# Side-chain substitutions in a minibinder against an Acidobacteriota toxin

The target is a toxin from Acidobacteriota, or possibly one domain of it: MAKYIITAQAEKDIDEILIYIATDNLDAALVFNNRLTDLFEMLADNTQAGRERPELKEELRSFPEDNYLIFYRLWGGKVAIVRVLYAARDLDELFA

The starting design is a 90-residue minibinder: QIFDFKNYSFYTADGERVELKFSKEDILAAMKKASEDEKKLLEKYLSSFKEKYKKFEKALKKKKKAKNLERELKTLLRIIDLLIKKFLKR

The predicted pose of the binder on its target:
């Protein structure tokens, strides 16, 4: 059983980032995904590591990685990765 | 035929088979739609897969940890599938 869940929307977010990076530098995309996967495992072991984001949505937390923010919440006692987004200013529309 | 689909799969350390999602017919259709630069990019990724697979296989034979190489192979197939999908939508 996986230690964490990645939602369909988070999978799409990651896909877009991977293609963006890989078009310029394939090895950088592979390294990025390794770091992201290690981060998801860390969050699964340390569920309160991320910053609470109640201004965006209840029970939502975020954690920074490079120029991206990983958004997650608890789902049935497991971490669910909800979004992986470039650190943008205005996130309100994405969680409305 | 530019690449051998049989070589673009592998077994994980736990015995799971991981392979490209698209059929040979789909890949050929995607290649017809791809520009020359896009074909070269796909060929580069396929070549990189073969190189990394050899490293992964060597690590397994030496009974060394190969978790990062396994992840990289999975990610590379994922990226290749995404390119094929993009080409097919044209």
């Amino acid at each position: 059983m996986a230690k964490y869940i990645i939602t369909a929307q988070a999978e799409k977010d990651i896909d877009e980032i991977l293609i963006y990076i890989a078009t310029d530098n394939l090895d950088a995309a592979l390294v990025f995904n390794n770091r992201l996967t290690d981060l998801f495992e860390m969050l699964a072991d340390n569920t309160q590591a991320g910053r609470e984001r109640p201004e965006l949505k209840e029970e939502l937390r975020s954690f920074p990685e490079d120029n991206y923010l990983i958004f997650y919440r608890l789902w049935g006692g497991k971490v669910a990765i909800v979004r992986v987004l470039y650190a943008a200013r205005d996130l309100d529309e994405l969680f409305a | 035929q530019i690449f051998d689909f049989k070589n673009y799969s592998f077994y994980t350390a736990d015995g799971e088979r991981v392979e490209l999602k698209f059929s040979k017919e789909d890949i050929l259709a995607a290649m017809k739609k791809a520009s020359e630069d896009e074909k070269k990019l796909l060929e580069k990724y396929l070549s990189s897969f073969k190189e990394k697979y050899k490293k992964f296989e060597k690590a397994l034979k030496k009974k060394k940890k190969a978790k990062n190489l396994e992840r990289e192979l999975k990610t590379l197939l994922r990226i290749i599938d995404l390119l094929i999908k993009k080409f097919l939508k044209r």

The site is a helical surface of the target. Its nonpolar middle includes Leu18, Ile19, Ala22, Leu26 and Leu30, flanked by Glu11, Asp15 and Glu16 in one stretch and Asn33, Asn34, Thr37 and Asp38 in another. The binder meets it with its second and third helices.

All structures described here, and all gains, losses and neutral effects, are computed rather than measured. Substitutions are always in the binder, and each variant is made from, and compared with, the best design so far.

## 1. E72Y, T75W and L82K

Binder Glu72 and Thr75 both touch target Leu30 and hydrogen-bond to Asn34 and Asn33, respectively, while binder Leu82 rests on target Asp15 and Ile19. Replacing all three is predicted to be severely damaging. No reliable binding pose emerges, perhaps because the aromatic rings are too bulky for these partly polar positions.

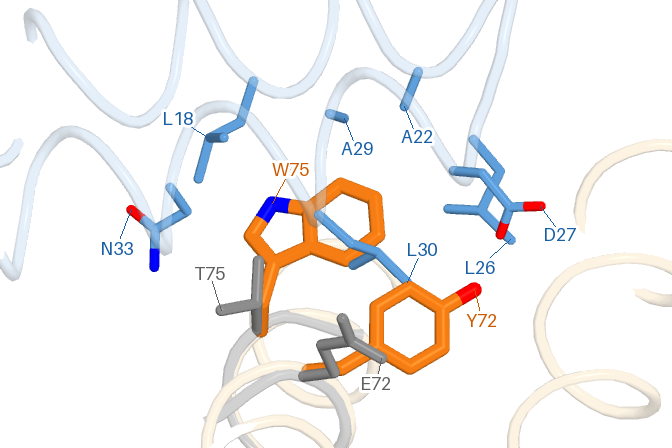
T75W and E72Y laid onto the earlier design's pose near target Leu18, Leu30 and Asn33, with old side chains gray, new ones orange and target residues blue. Each close-up shows one of several predicted models, with close polar atoms joined by dashes; the discussion ignores those that don't recur across predictions.

## 2. F22S and L82T

Binder Phe22 lies in a loop without steady target contact, and Leu82 meets target Asp15 and Ile19. The pair is predicted to be tolerated, but is not carried forward. Thr82 keeps only the Ile19 contact, and binder Arg78 gains one with target Ile14, which may offset the loss.

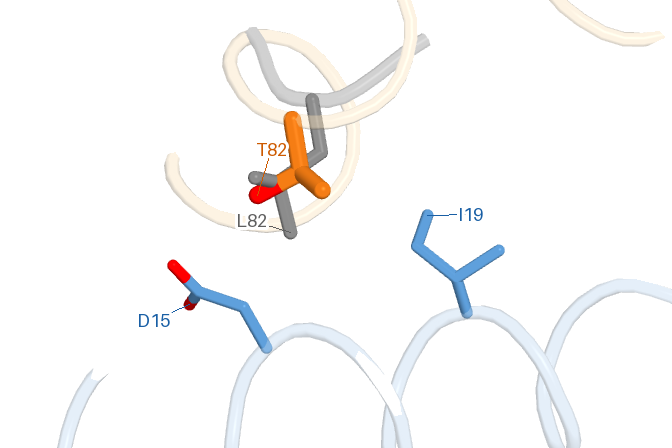
L82T beside target Asp15 and Ile19.

## 3. K52F and L82F

Phenylalanine replaces both Lys52, which forms a salt bridge with target Asp27 and touches Leu30, and Leu82, which lies against target Asp15 and Ile19. These substitutions are expected to reduce affinity sharply. The binder cannot be placed with confidence. Neither ring can pair with the nearby aspartate, and their bulk may also interfere.

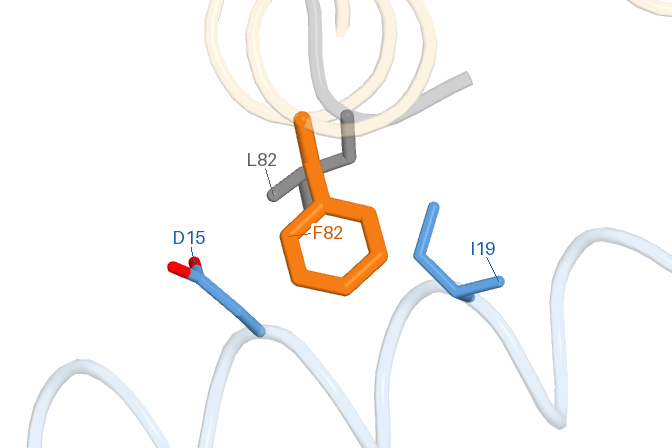
L82F with target Asp15 and Ile19.

## 4. R71K and E72Y

Binder Arg71 forms salt bridges with target Asp38 and Glu41 and lies along Asn34 and Thr37. Its neighbor Glu72 contacts target Leu30 and Asn34. Changing both is predicted to be highly damaging, and the pose becomes uncertain. Lysine retains the charge, so its shorter reach, the added tyrosine or both may be responsible.

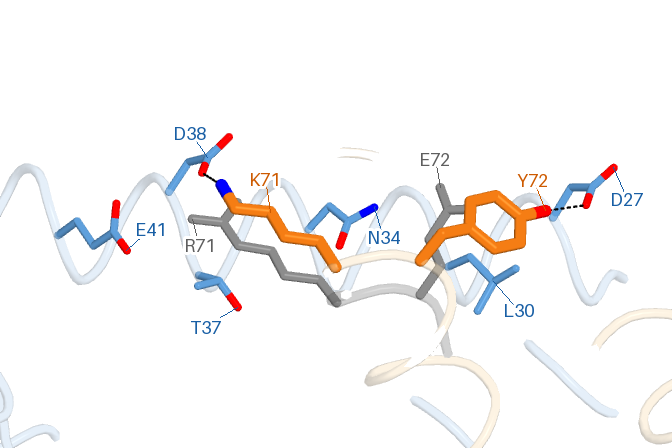
R71K and E72Y near target Leu30, Asn34, Asp38 and Glu41.

## 5. Y45D, R71K and L82Y

Binder Tyr45 covers target Ala22 and Leu26 and hydrogen-bonds to the Ala22 backbone. It changes together with Arg71, partner of target Asp38 and Glu41, and Leu82, beside target Asp15 and Ile19. A large reduction in affinity is expected. No dependable complex is obtained, though a charged aspartate would plausibly fit the nonpolar patch poorly.

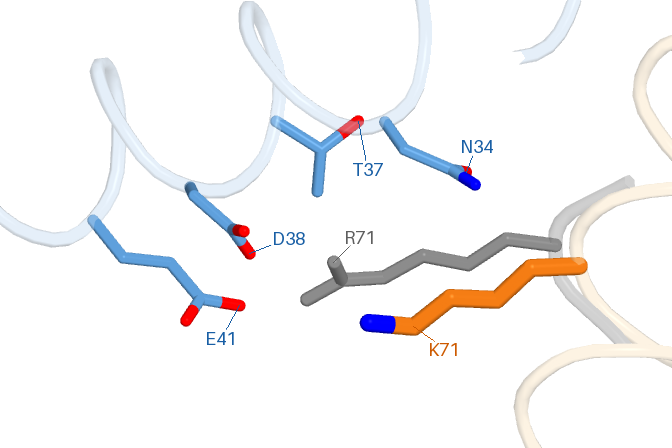
R71K among target Asn34, Thr37, Asp38 and Glu41.

## 6. D14E and L82T

Binder Asp14 is a loop residue with no lasting target contact, whereas Leu82 touches target Asp15 and Ile19. Affinity is expected to stay about the same, and the starting design is retained. Thr82 again touches target Ile19, and binder Arg78 reaches target Ile14. Target Asn34 loses its hydrogen bond to binder Glu72 but gains one, through its backbone, to binder Arg71. Threonine thus appears acceptable at position 82.

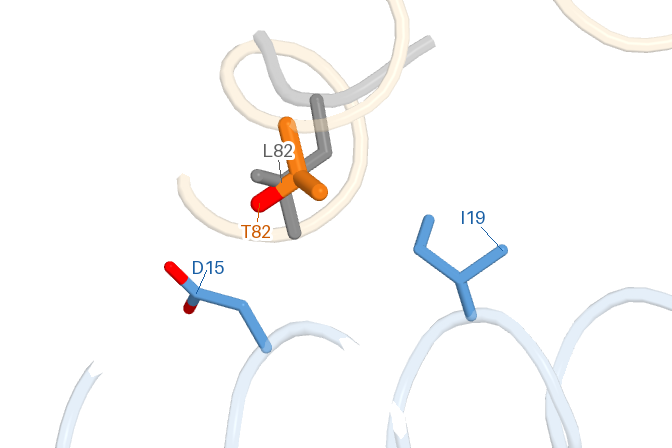
L82T next to target Asp15 and Ile19.

## 7. R71M, R78E and L82D

Binder Arg71 pairs with target Asp38 and Glu41, binder Arg78 with target Glu11 and Asp15, and binder Leu82 also touches Asp15. The variant is predicted to be severely damaging and yields no credible pose. Charge repulsion is a likely cause, since two positive charges disappear and two negative ones arrive opposite an acidic surface.

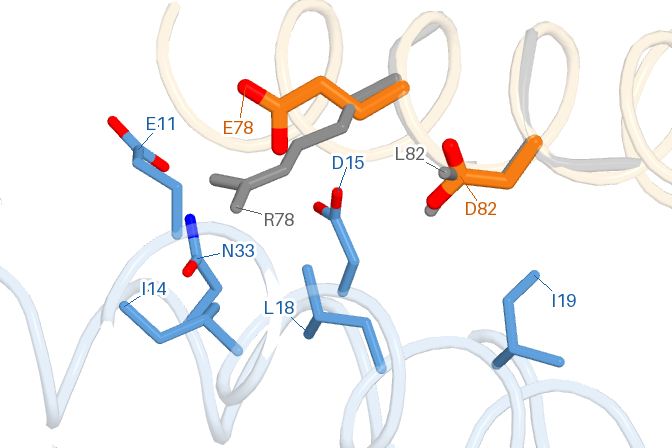
R78E and L82D laid onto the earlier design's pose near target Glu11, Asp15 and Ile19.

## 8. Y45F and L76V

Binder Tyr45 and Leu76 both contact target Leu26, and the tyrosine also bonds to the target backbone at Ala22. Trimming both is expected to reduce affinity greatly. Phe45 keeps the ring contacts without the hydrogen bond, and Val76 shifts to target Leu30. Elsewhere, binder Lys52 loses its salt bridge, Glu72 its hydrogen bond and Ile79 its contact with target Ala22, suggesting that small changes can loosen the wider interface.

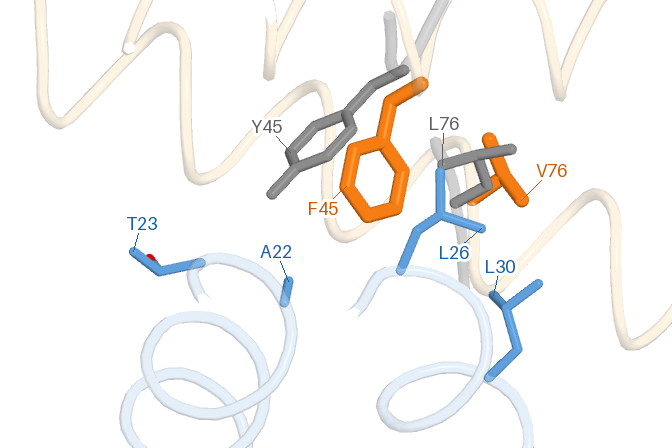
Y45F and L76V with target Ala22, Leu26 and Leu30.

## 9. L20F, E72Y and L82R

Binder loop residue Leu20 has no steady partner on the target, Glu72 meets target Leu30 and Asn34, and Leu82 meets target Asp15 and Ile19. The combination is predicted to be very damaging, with no trustworthy pose. Every variant containing E72Y has fared this way, which casts suspicion on the tyrosine without isolating it.

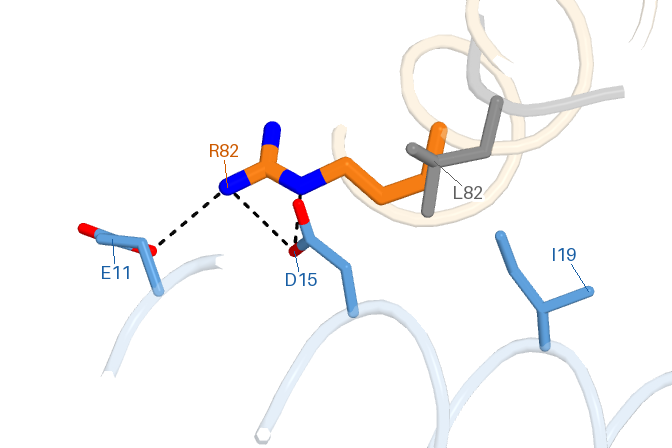
L82R near target Glu11, Asp15 and Ile19.

## 10. K24R, Y45W and E72D

Lys24, in the binder's first helix, makes no steady target contact. Binder Tyr45 touches target Ala22 and Leu26, and binder Glu72 touches target Leu30 and Asn34. Together the substitutions are predicted to be tolerated, and they are not kept.

Asp72 preserves the glutamate's contacts. Trp45 gives up the backbone hydrogen bond but extends to target Ile19, and binder Leu41 meets target Thr23. The extra packing may balance that lost bond and the loss of binder Lys52's salt bridge.

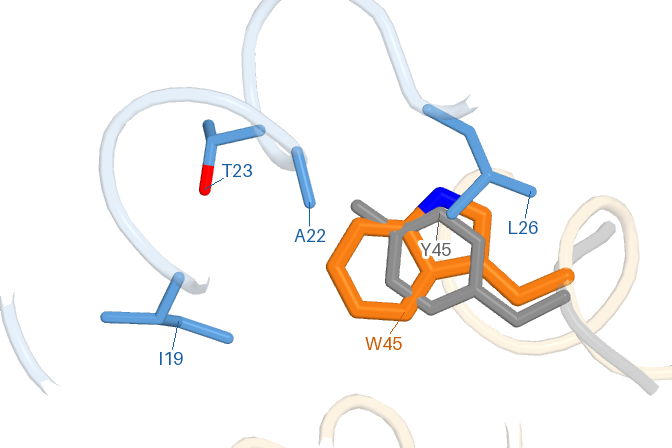
Y45W over target Ile19, Ala22, Thr23 and Leu26.

## 11. S48M and T75S

Binder Ser48 only grazes target Leu26, while Thr75 sits among target Leu18, Leu30 and Asn33. The change is expected to reduce affinity substantially. Met48 now rests on Leu26, and Ser75 hydrogen-bonds to target Asn33 and Asn34 but leaves Leu18 and Leu30. Binder Leu41 and Lys44 gain contacts as Lys52 loses its own. Threonine's methyl group may supply important packing, although methionine could also shift the second helix.

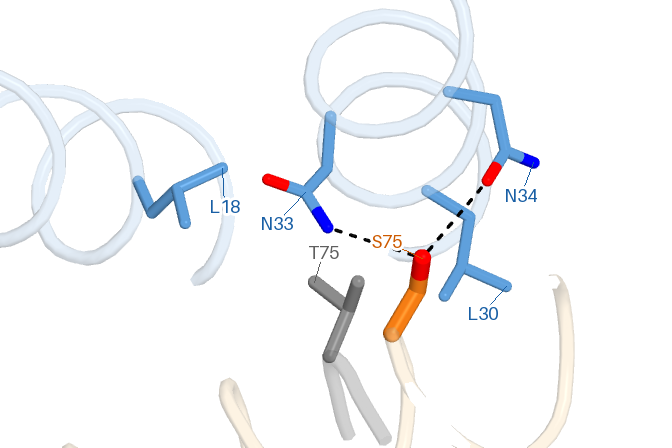
T75S among target Leu18, Leu30, Asn33 and Asn34.

## 12. N68Q, R71Y and R78N

Binder Asn68 brushes target Asn34, and binder Arg71 and Arg78 form salt bridges at the two acidic ends of the site. Replacing them is predicted to be highly damaging. The binding mode is unresolved, possibly because neutral side chains cannot stand in for either charged anchor.

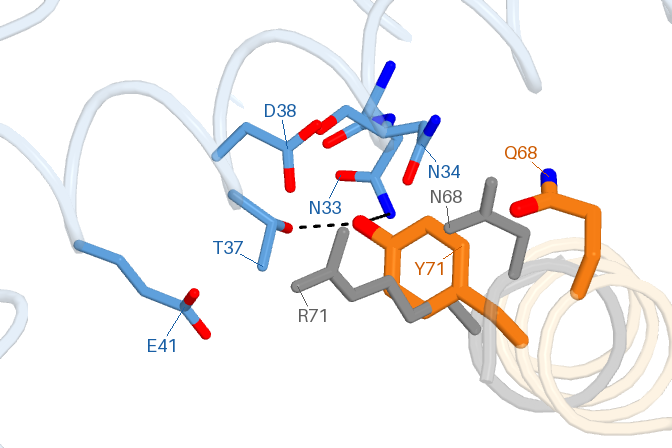
R71Y and N68Q near target Asn34, Thr37, Asp38 and Glu41.

## 13. Y45P, L76K and R78Y

Binder Tyr45 and Leu76 share target Leu26, while binder Arg78 engages target Glu11, Asp15 and Leu18. A steep reduction in affinity is expected, and no convincing pose is found. Each substitution could contribute: proline disrupts helices, lysine brings charge to a nonpolar patch, and tyrosine cannot maintain the salt bridges.

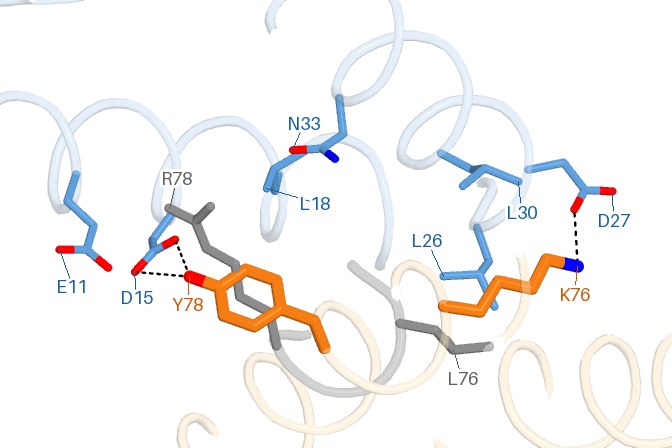
R78Y and L76K with target Glu11, Asp15, Leu18 and Leu26.

## 14. Y45H, S48G and L82K

Binder Tyr45 lies on target Ala22 and Leu26, binder Ser48 skims that leucine, and binder Leu82 contacts target Asp15 and Ile19. This set is predicted to be severely damaging. Without a reliable pose, contacts cannot explain the result, though a smaller ring and a flexible glycine might unsettle the second helix.

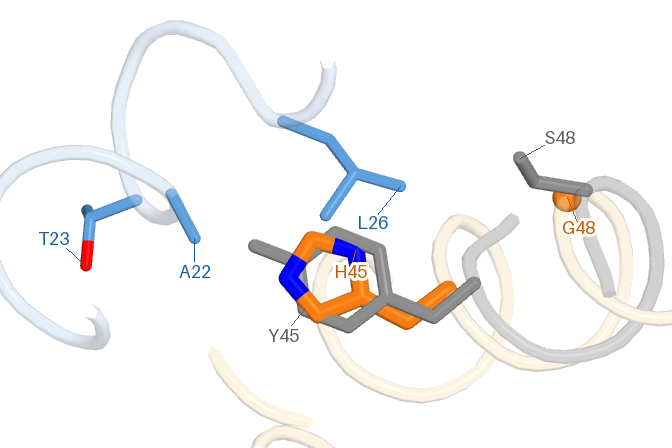
Y45H and S48G beside target Ala22, Thr23 and Leu26.

## 15. Y45I, K52Q and E72I

Binder Tyr45, Lys52 and Glu72 make polar links to target Ala22, Asp27 and Asn34, respectively, alongside their nonpolar contacts. The substitutions are expected to reduce affinity, leaving the starting sequence as the best design so far. Ile45 retains only target Leu26, Gln52 has no steady contact, and Ile72 scarcely reaches target Leu30. Binder Arg78 also loses its bond to the backbone of target Glu11, so the cost probably reflects several accumulated losses.

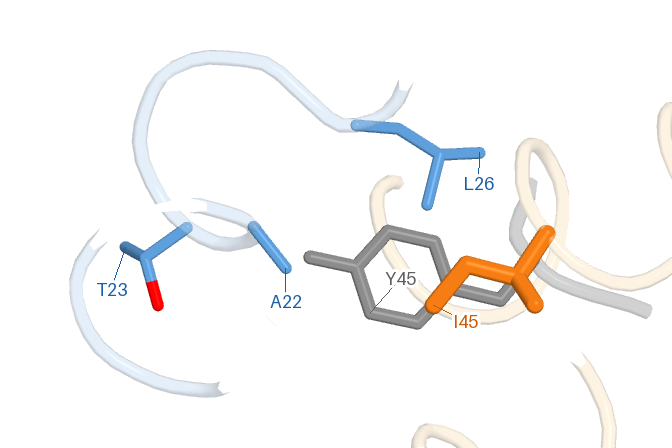
Y45I near target Ala22, Thr23 and Leu26.

## 16. L82T, K86R and F87V

Binder Leu82 touches target Asp15 and Ile19, while Lys86 and Phe87, farther along the same binder helix, have no steady target contact. The variant is predicted to be advantageous and becomes the best design so far.

Arg86 forms a salt bridge with target Glu16 and joins Thr82 against Ile19, while Val87 stays off the interface. Binder Arg78 gains target Ile14, although the binder's Lys52 salt bridge and Glu72 hydrogen bond disappear. Because variants 2 and 6 carried L82T without benefit, Arg86 is a plausible source of the gain, but its effect is not separated from that of F87V.

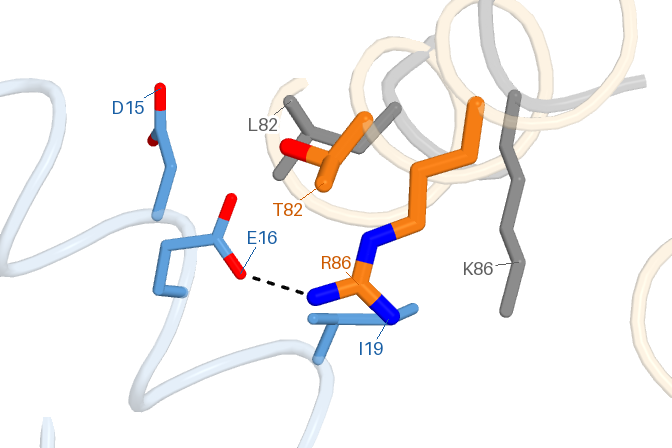
L82T and K86R with target Asp15, Glu16 and Ile19.

## 17. Y45W and L76I

In the design now carrying L82T, K86R and F87V, Tyr45 contacts target Ala22 and Leu26, and Leu76 touches the same leucine. The two substitutions are expected to enhance affinity, and both are carried forward.

Trp45 trades the backbone hydrogen bond for contact with target Ile19, and Ile76 spans target Leu26 and Leu30. Binder Ile79 and Leu83 also reach target Leu18 and Ile19, respectively. Fuller coverage of the nonpolar middle probably explains the gain. Variant 10 included Y45W and was neutral, so tryptophan alone cannot be credited.

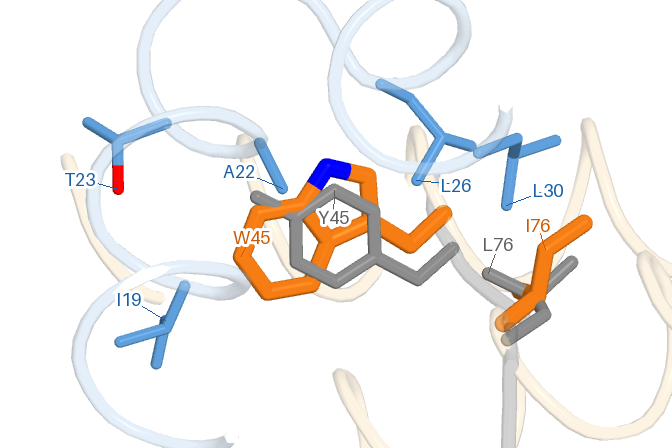
Y45W and L76I against target Ile19, Ala22, Leu26 and Leu30.

## 18. L41Q, N68I and R78L

In the updated binder, Leu41 touches target Thr23 and Asn68 has no steady contact. Binder Arg78 forms salt bridges with target Glu11 and Asp15, bonds to the Glu11 backbone and lies on Ile14 and Leu18. Replacing all three is predicted to be highly damaging. Gln41 still touches Thr23 and Ile68 remains unengaged, but Leu78 merely rests against Asp15. Losing the arginine's network is the likeliest cause, although it is not tested alone.

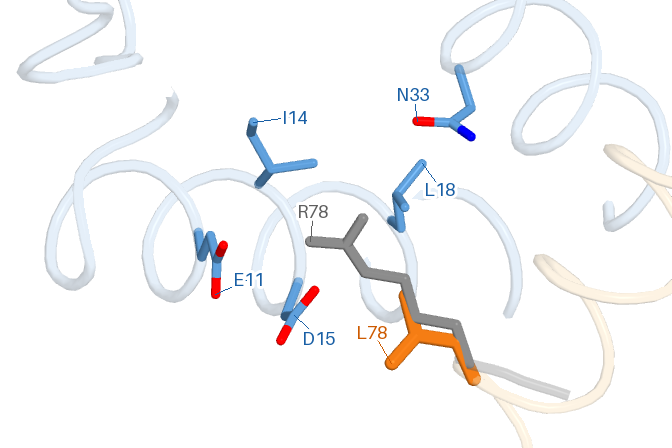
R78L near target Glu11, Ile14, Asp15 and Leu18.

## The resulting design

Variant 17 is the best overall. It carries Y45W, L76I, L82T, K86R and F87V, which together are expected to enhance affinity greatly over the start, and its interface is predicted with confidence.

Its sequence is: QIFDFKNYSFYTADGERVELKFSKEDILAAMKKASEDEKKLLEKWLSSFKEKYKKFEKALKKKKKAKNLERELKTILRIIDTLIKRVLKR

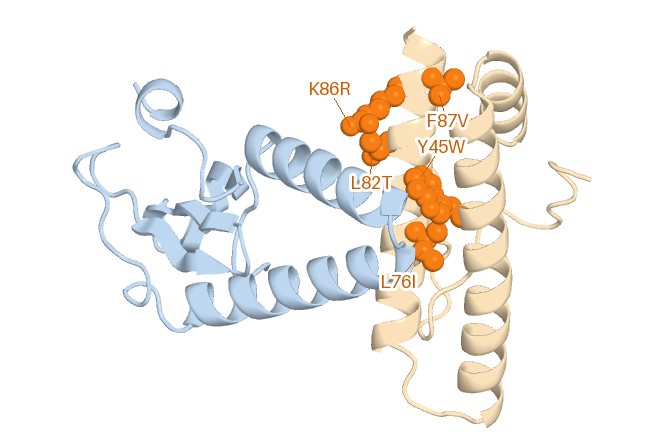
The whole final complex, with the target pale blue, the binder pale orange and side chains that differ from the start as orange spheres.

## What this target wants from a binder

The predictions favor a nonpolar center flanked by positive charge. Arginines at binder positions 71, 78 and 86 pair with target Asp38, with Glu11 and Asp15, and with Glu16, respectively. In the center, the favored combination is tryptophan at binder position 45 with Ile76, Ile79 and Leu83, covering target Leu18, Ile19, Ala22, Leu26 and Leu30. Threonine at binder position 75 and an acidic residue at 72 combine packing with hydrogen bonds to the target's asparagines. Threonine suffices at 82, and the salt bridge from binder Lys52 appears dispensable.

Because substitutions were always combined, warnings about single positions are inferences. The predictions argue against replacing binder Arg71 or Arg78, facing the target's acidic residues with more acids, shrinking the side chains at 45, 75 or 76, putting charge into the nonpolar center, and placing aromatic rings at 72, 75 or 82 or long basic side chains at 82.